# Minibinder mutations against a methanol metabolism-related c-type cytochrome

Target cytochrome: MKAAVPLLAFATFFATAALAQDKPNVEAVNTDGVRWFNSDETPTYKIAEDGTIDWPTFSGYRRYHAECHVCHGPDGEGSSYAPALKNSALRMDYYDFYAVVADGRQKVGQAENQVMPAFGANPNVMCYLDDIYTYLRARGTDGVPRGRPAKKEAKSEAYAEAEKSCMGGS

Starting binder: MEEKIIEFLKSLSREELIRMGKGMGWKIIMELLEDIDEDDDEIYDKAEENVSKKVENFSIDELEEQLFLYFKDLFQ

Here is the predicted structure of the unmutated complex.
Amino acid sequence: MKAAVPLLAFATFFATAALAQDKPNVEAVNTDGVRWFNSDETPTYKIAEDGTIDWPTFSGYRRYHAECHVCHGPDGEGSSYAPALKNSALRMDYYDFYAVVADGRQKVGQAENQVMPAFGANPNVMCYLDDIYTYLRARGTDGVPRGRPAKKEAKSEAYAEAEKSCMGGS
Amino acid sequence: MEEKIIEFLKSLSREELIRMGKGMGWKIIMELLEDIDEDDDEIYDKAEENVSKKVENFSIDELEEQLFLYFKDLFQ
Repeated sequence: MKAAVPLLAFATFFATAALAQDKPNVEAVNTDGVRWFNSDETPTYKIAEDGTIDWPTFSGYRRYHAECHVCHGPDGEGSSYAPALKNSALRMDYYDFYAVVADGRQKVGQAENQVMPAFGANPNVMCYLDDIYTYLRARGTDGVPRGRPAKKEAKSEAYAEAEKSCMGGS
Repeated sequence: MEEKIIEFLKSLSREELIRMGKGMGWKIIMELLEDIDEDDDEIYDKAEENVSKKVENFSIDELEEQLFLYFKDLFQ
């Protein structure tokens, strides 16, 4: 009887540890040749065993710093006046994240009010928003460390064609 | 809106102004180098390093002036 209790406690400990590990849905399971997608068909990152990241995620790193960094801080870490987007990208539903960026957000009557501009008419943001999203999720899971990613895939022809099409092409 | 931008910028420390200034630097780098070769890591790394060092040497007044223009354009 006493030996069974310690075994049950160990099993409970293992089960509790497994249940305490809340893992966001970031596994890349599908691709359209341009980007990777998770089981919910939401954009996600793909990191090789040697640390090489997919091109869209590296694109997201560059576009985040060009378009978001001023307000949201380096590497998705947040600032005194704008939230850490690495956490927001893991917490928010993809469509809610997309809508906030496209439509903006204006809070009034709060001491910590921020104004998030609407980027919906800005192709430098919208054509790369999926890339920014995957980069931020990779930051949030610690899949990509702070700073410039050390290794990246080359840009595919399919990605280059999609990019040109969105940005107004050749 | 300009009064709120000025008040906000005046509330920031030098370290916060520098961090924001580096963000502006990234946008400039992307605009200048986008048409040349966006896959050339060496060009981007050197540009980022040079901009970062330049921003770190700005005075508070210079940082506030540049960030004011950035935010004014951003919010129109």

All structures and binding effects described here are computed, and none has been measured.

## The helical face around target A66 and V70

Candidate 1 introduces L67→K and Y70→A in binder helix 4, where L67 grazes target V70 and Y70 packs against it. Predicted binding is greatly reduced, and no reliable pose emerges. Adding a charge and removing a ring beside this valine probably spoils a nonpolar contact.

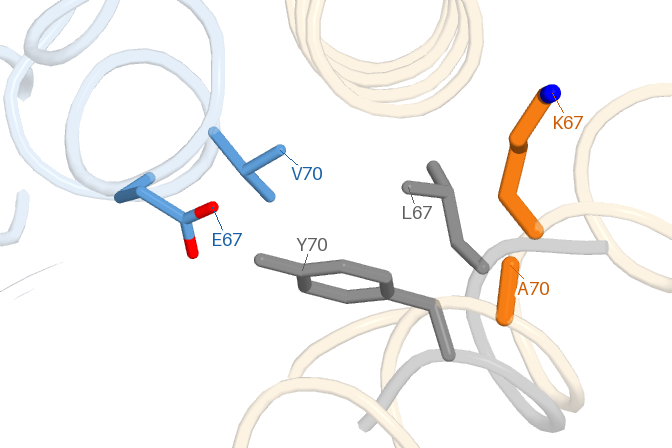
L67→K and Y70→A laid onto the earlier pose near target E67 and V70, with old side chains gray, new ones orange and target residues blue. Only one of the repeated predictions is pictured each time, with dashes for its possible hydrogen bonds; the discussion ignores those that don't recur across predictions.

Candidate 2 pairs M30→E in helix 2 with Y70→F; M30 lies against target R62, R63 and A66. Predicted binding is essentially unchanged, so the starting design remains the incumbent. F70 still covers target V70, and E30 forms salt bridges with both arginines. Binder E34 loses its bridge to target R63, perhaps offsetting the gain.

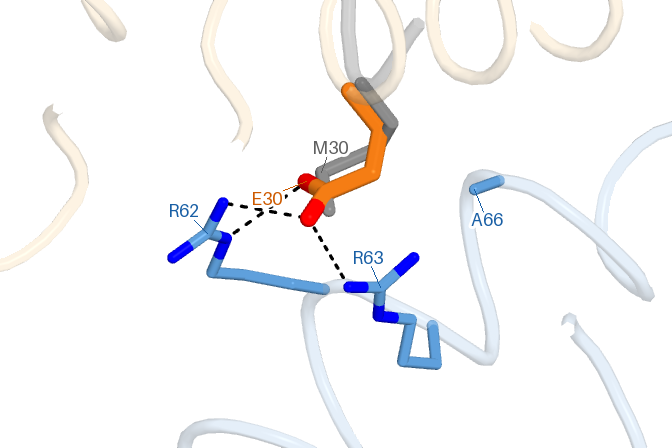
M30→E beside target R62, R63 and A66.

Candidate 3 carries M20→W, at a helix 2 contact with target V70, and Y44→D, at a helix 3 residue skimming target R62 and R148. The pair is predicted to impair binding. W20 spreads across target H69, V70, G73, P74 and S79, and D44 pairs with R62. However, the pose shifts, possibly to fit the tryptophan, and binder F71 and L74 lose contact with target C71 and P117, respectively.

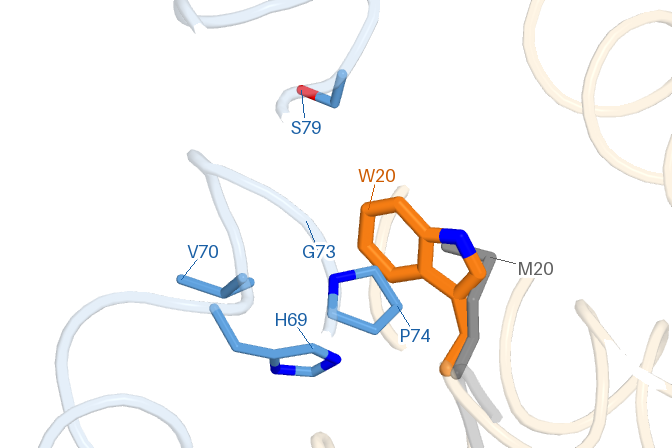
M20→W with target H69, V70, G73, P74 and S79, the old binder laid onto the new pose.

In candidate 4, E48→Q (helix 3) and D61→E (helix 4) alter residues with no steady target contact. Predicted binding is improved, making this the incumbent. Neither new residue engages the target steadily. Binder Y44 now packs against target R62, but the contacts offer no clear explanation.

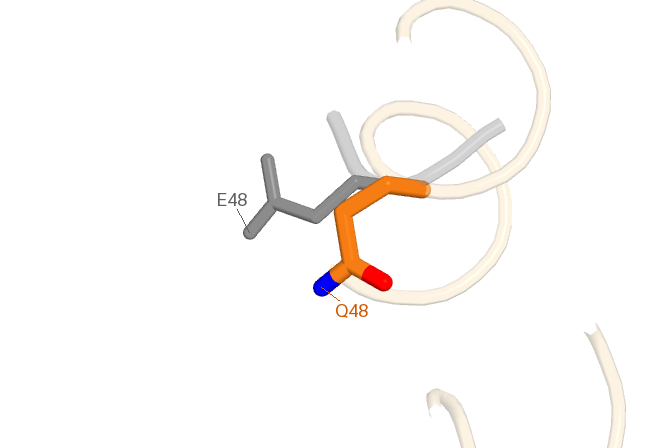
E48→Q, with no target residue near enough to draw.

Candidate 5 makes M24→V and E34→D in helix 2. M24 brushes target V70, while E34 has no steady partner in the incumbent. A large improvement in binding is predicted, and both mutations are kept. V24 remains marginal, whereas D34 forms a salt bridge with target R63. The shorter acid may hold its charge in a better position, although its effect is not isolated.

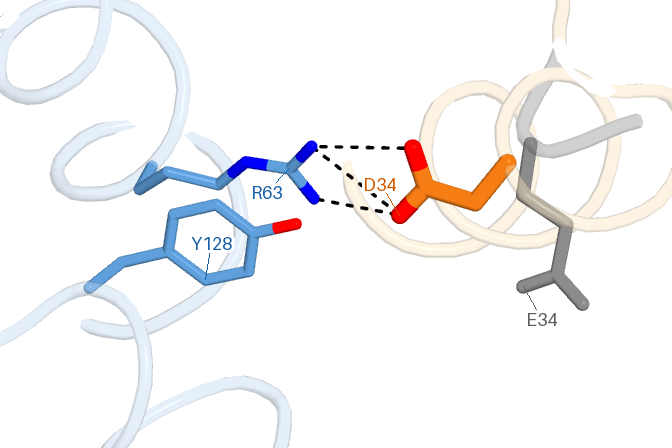
E34→D near target R63 and Y128.

## Target H69, Y81 and their surroundings

Candidate 6 combines F8→H and G23→L. F8, in helix 1, rests on target Y81; G23, in helix 2, lies just within reach of target H65, A66, H69 and V70. Predicted binding falls sharply, with no dependable pose. Leucine may not fit where glycine lets the helices approach closely, and histidine may cover Y81 less well.

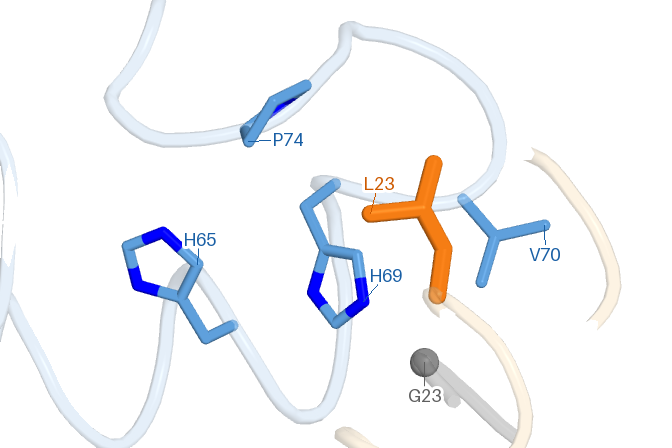
G23→L near target H65, H69, V70 and P74.

Candidate 7 tests F8→Y with F71→V, the latter in helix 4, where the ring packs against target V70 and C71. Predicted binding is strongly reduced. Y8 keeps its contact with target Y81 and adds a hydrogen bond to S80, but V71 has no steady contact. The lost ring is the likelier cause.

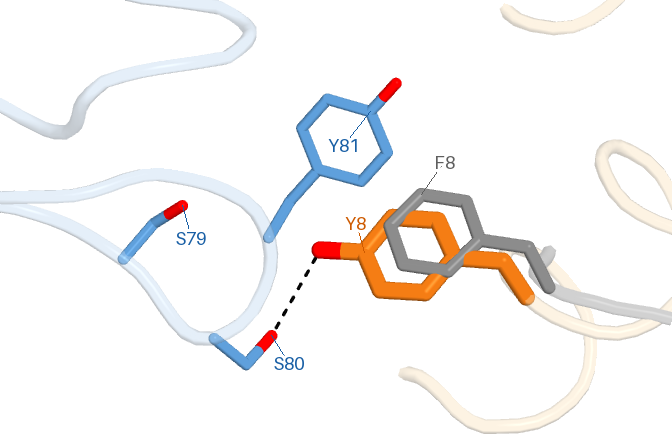
F8→Y beside target S79, S80 and Y81.

Candidate 8 joins E31→Y, which replaces a helix 2 acid near the like-charged target E67, with Y70→F over target V70. These mutations are predicted to impair binding severely. Y31 hydrogen-bonds to target R63 and E67 and touches N124, while binder R19 loses its hydrogen bonds to target H69 and V70. Since F70 was tolerated in candidate 2, the bulk of Y31 is the more plausible problem.

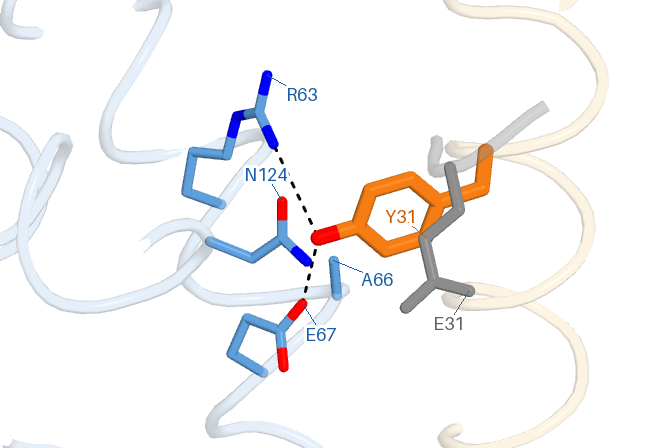
E31→Y among target R63, A66, E67 and N124.

Candidate 9 has I6→K, at a helix 1 position without steady contact, and F75→Y, where helix 4 meets target V115 and P117. Predicted binding is improved, and this becomes the incumbent. Y75 retains the packing and hydrogen-bonds to target Y81 and the V115 backbone, while binder F71 also reaches Y81. K6 stays uninvolved, suggesting that the added hydroxyl is responsible.

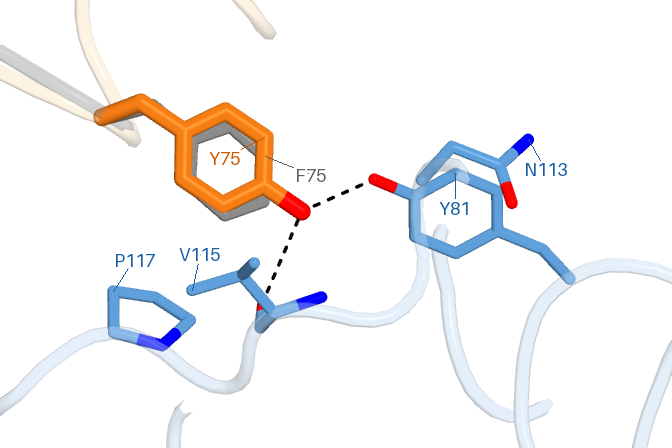
F75→Y with target Y81, N113, V115 and P117.

Candidate 10 introduces R19→F and L74→A. R19, in helix 2, hydrogen-bonds to target H69 and V70 and touches P74; L74, in helix 4, packs against target P117 and F119. A large loss of binding is predicted. F19 lies against target G73, P74 and S79, but A74 scarcely reaches P117. Alanine is probably too small for this hydrophobic patch, though F19 may share the cost.

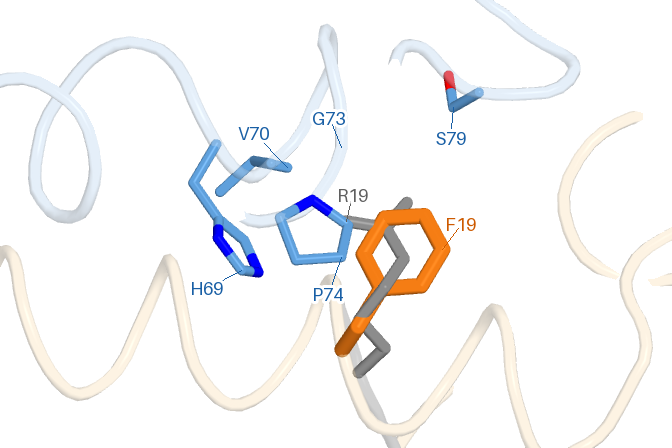
R19→F near target H69, V70, G73, P74 and S79.

Candidate 11 replaces the same arginine through R19→N and adds F71→W, at the ring touching target V70, C71 and Y81. Predicted binding is about the same, and the incumbent stands. N19 makes only a backbone hydrogen bond to target H69, while W71 preserves the packing and hydrogen-bonds to Y81. The arginine's side-chain bonds therefore seem dispensable, unless W71 compensates.

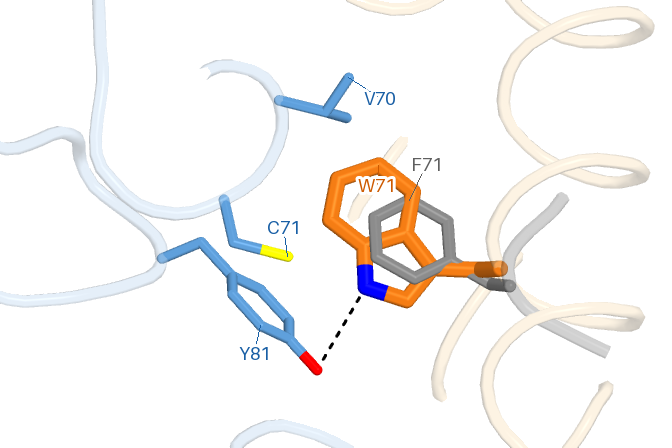
F71→W against target V70, C71 and Y81.

Candidate 12 brings together F8→Y, K22→F, W26→M and I36→S. F8 contacts target Y81, and W26 in helix 2 covers target H65 and H69; K22 (helix 2) and I36 (a loop) lack steady contacts. The set is predicted to improve binding and is carried forward. Y8 adds hydrogen bonds to target S80 and the Y81 backbone, and F22 takes over packing on H69 as M26 recedes. Binder D39 also pairs with target R62, and Y44 reaches Y61. The new aromatic contacts plausibly contribute, but no mutation can be credited alone.

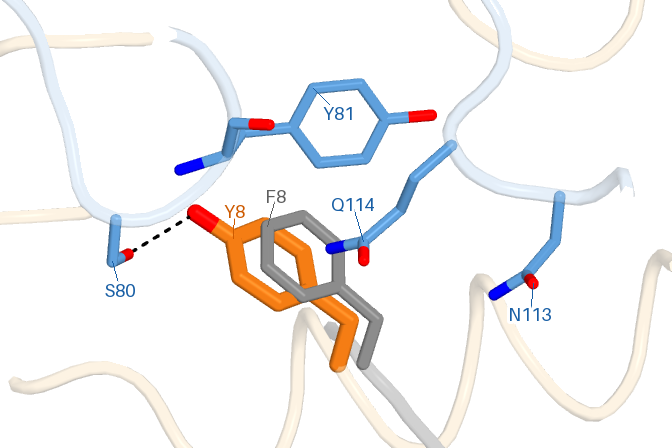
F8→Y with target S80, Y81, N113 and Q114.

## Aromatic contacts and the target's basic residues

Candidate 13 comprises E31→Q, D39→W, Y44→W and F71→V. E31 has no steady partner, loop residue D39 bridges to target R62, Y44 packs on target Y61 and R62, and F71 on target V70, C71 and Y81. Predicted binding is greatly reduced. The pose moves, both tryptophans lean on R62 without replacing the salt bridge, and V71 touches only V70. Binder Y8 loses its bonds to target S80 and Y81. As in candidate 7, valine seems too small at position 71.

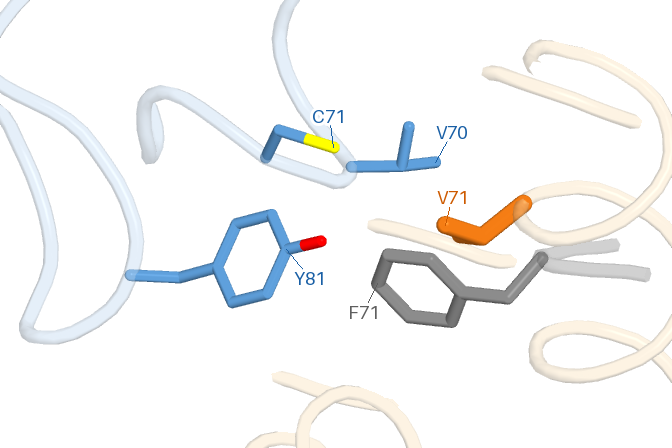
F71→V near target V70, C71 and Y81.

Candidate 14 makes the reversions Y8→F and F22→K, at the residues engaging target S80 and Y81, and target H69, respectively. Predicted binding is reduced. F8 still packs on Y81 but lacks the hydrogen bonds, and K22 leaves H69. At least one of these contacts evidently matters in the model.

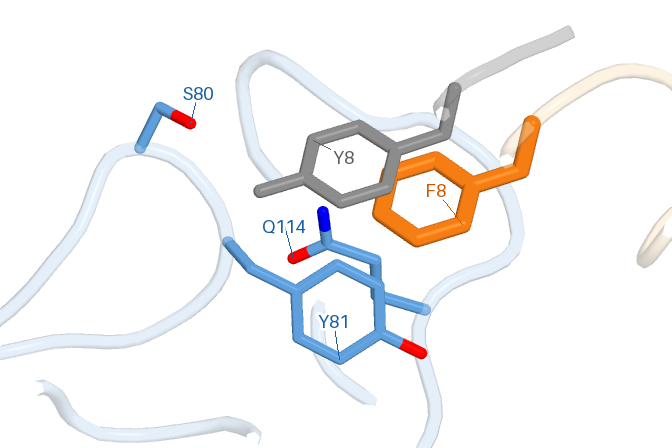
Y8→F beside target S80, Y81 and Q114.

In candidate 15, D34→W replaces the salt-bridge partner of target R63, and Y70→I replaces a ring on target V70. Binding is predicted to weaken. W34 packs against target R62, R63 and A66, and I70 still meets V70, but binder M20 loses that valine. Extra packing may be a poor substitute for the charge pair.

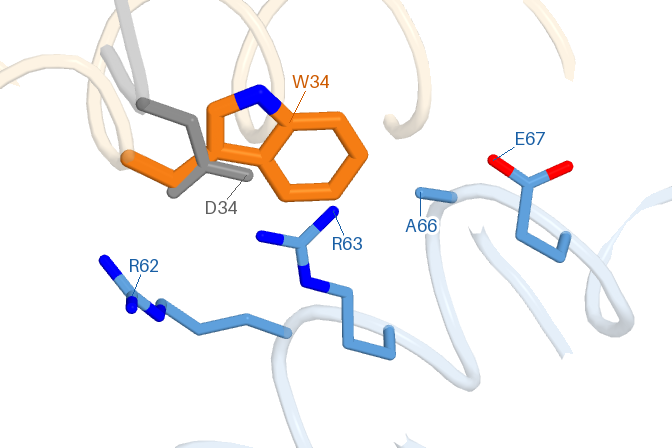
D34→W with target R62, R63, A66 and E67, the old binder laid onto the new pose.

Candidate 16 repeats Y8→F and F22→K, adding R19→E and E61→D. R19 now bonds to target H69 only through its backbone, and E61 has no steady contact. Predicted binding is reduced. E19 gains a side-chain hydrogen bond to H69 and touches target P74, which apparently cannot make up for the same losses seen in candidate 14.

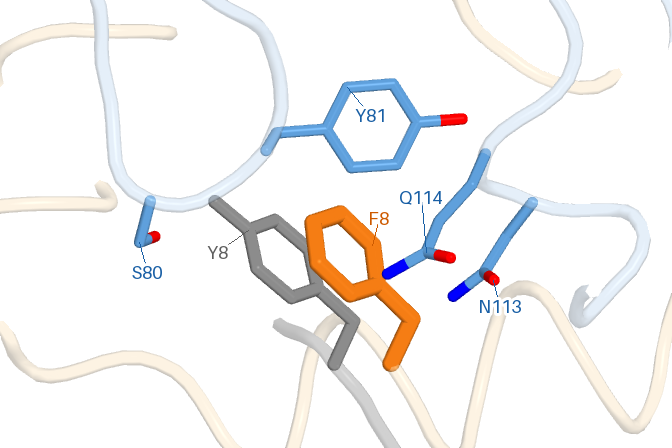
Y8→F near target S80, Y81, N113 and Q114.

Candidate 17 pairs M1→N with Y75→S. The terminal M1 touches target N113, while Y75 packs on target V115 and P117 and hydrogen-bonds to Y81 and the N113 and V115 backbones. The pair is predicted to impair binding. Neither replacement holds a contact. Serine keeps a hydroxyl but probably lacks the reach to use it.

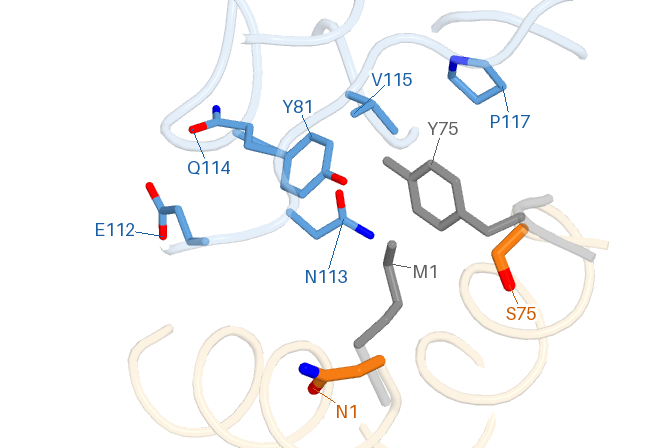
Y75→S and M1→N with target Y81, E112, N113, Q114, V115 and P117.

Candidate 18 combines Y8→F, at the target S80 and Y81 contact, with D41→E, Y44→R and D45→K in helix 3. D41 and D45 bridge to target K152 and R148, respectively, and Y44 rests on target Y61 and R62. Predicted binding drops steeply, and no trustworthy pose is found. Positive charges facing this basic surface probably cause repulsion, compounding the loss of the Y8 hydroxyl.

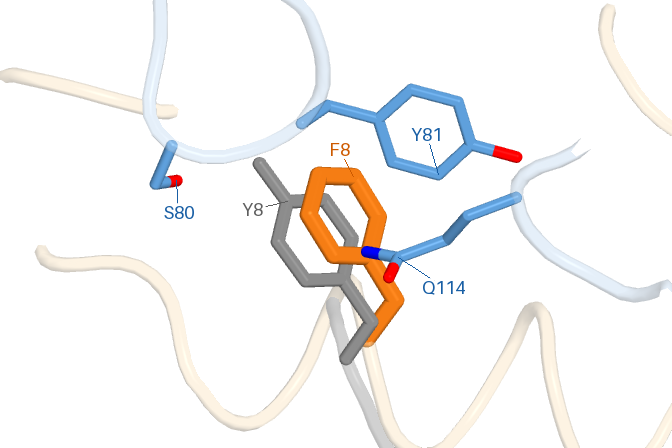
Y8→F laid onto the earlier pose near target S80, Y81 and Q114.

## The interface as a whole

Candidate 12 is the best design overall, with a confidently modelled interface and predicted binding far above that of the start. It accumulates the mutations of candidates 4, 5, 9 and 12.

Final binder: MEEKIKEYLKSLSREELIRMGFGVGMKIIMELLDDSDEDDDEIYDKAQENVSKKVENFSIEELEEQLFLYFKDLYQ

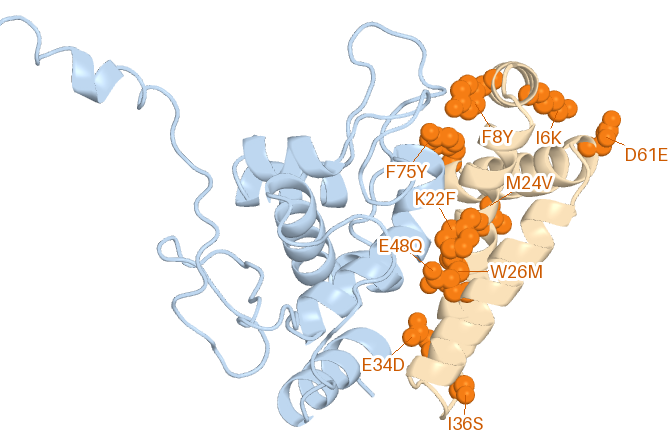
The final complex, with the target pale blue, the binder pale orange and side chains that differ from the start as orange spheres.

The predictions favor a nonpolar core over target V70, C71, P117 and F119, supplied by binder M20, L74 and aromatic rings at 70 and 71. Tyrosines at binder positions 8 and 75 suit the neighboring target loops, combining packing with hydrogen bonds around S80, Y81 and V115, while binder F22 covers target H69. Binder acids at 34, 39, 41 and 45 complement target R63, R62, K152 and R148, respectively. Binder K27 pairs with target E67, and binder Y44 rests on target Y61 and R62.

Although these mutations were tested only in combination, the predictions argue against small side chains at binder positions 70, 71, 74 and 75, added bulk at 20, 23, 31 and 34, and positive charge at 44, 45 or 67.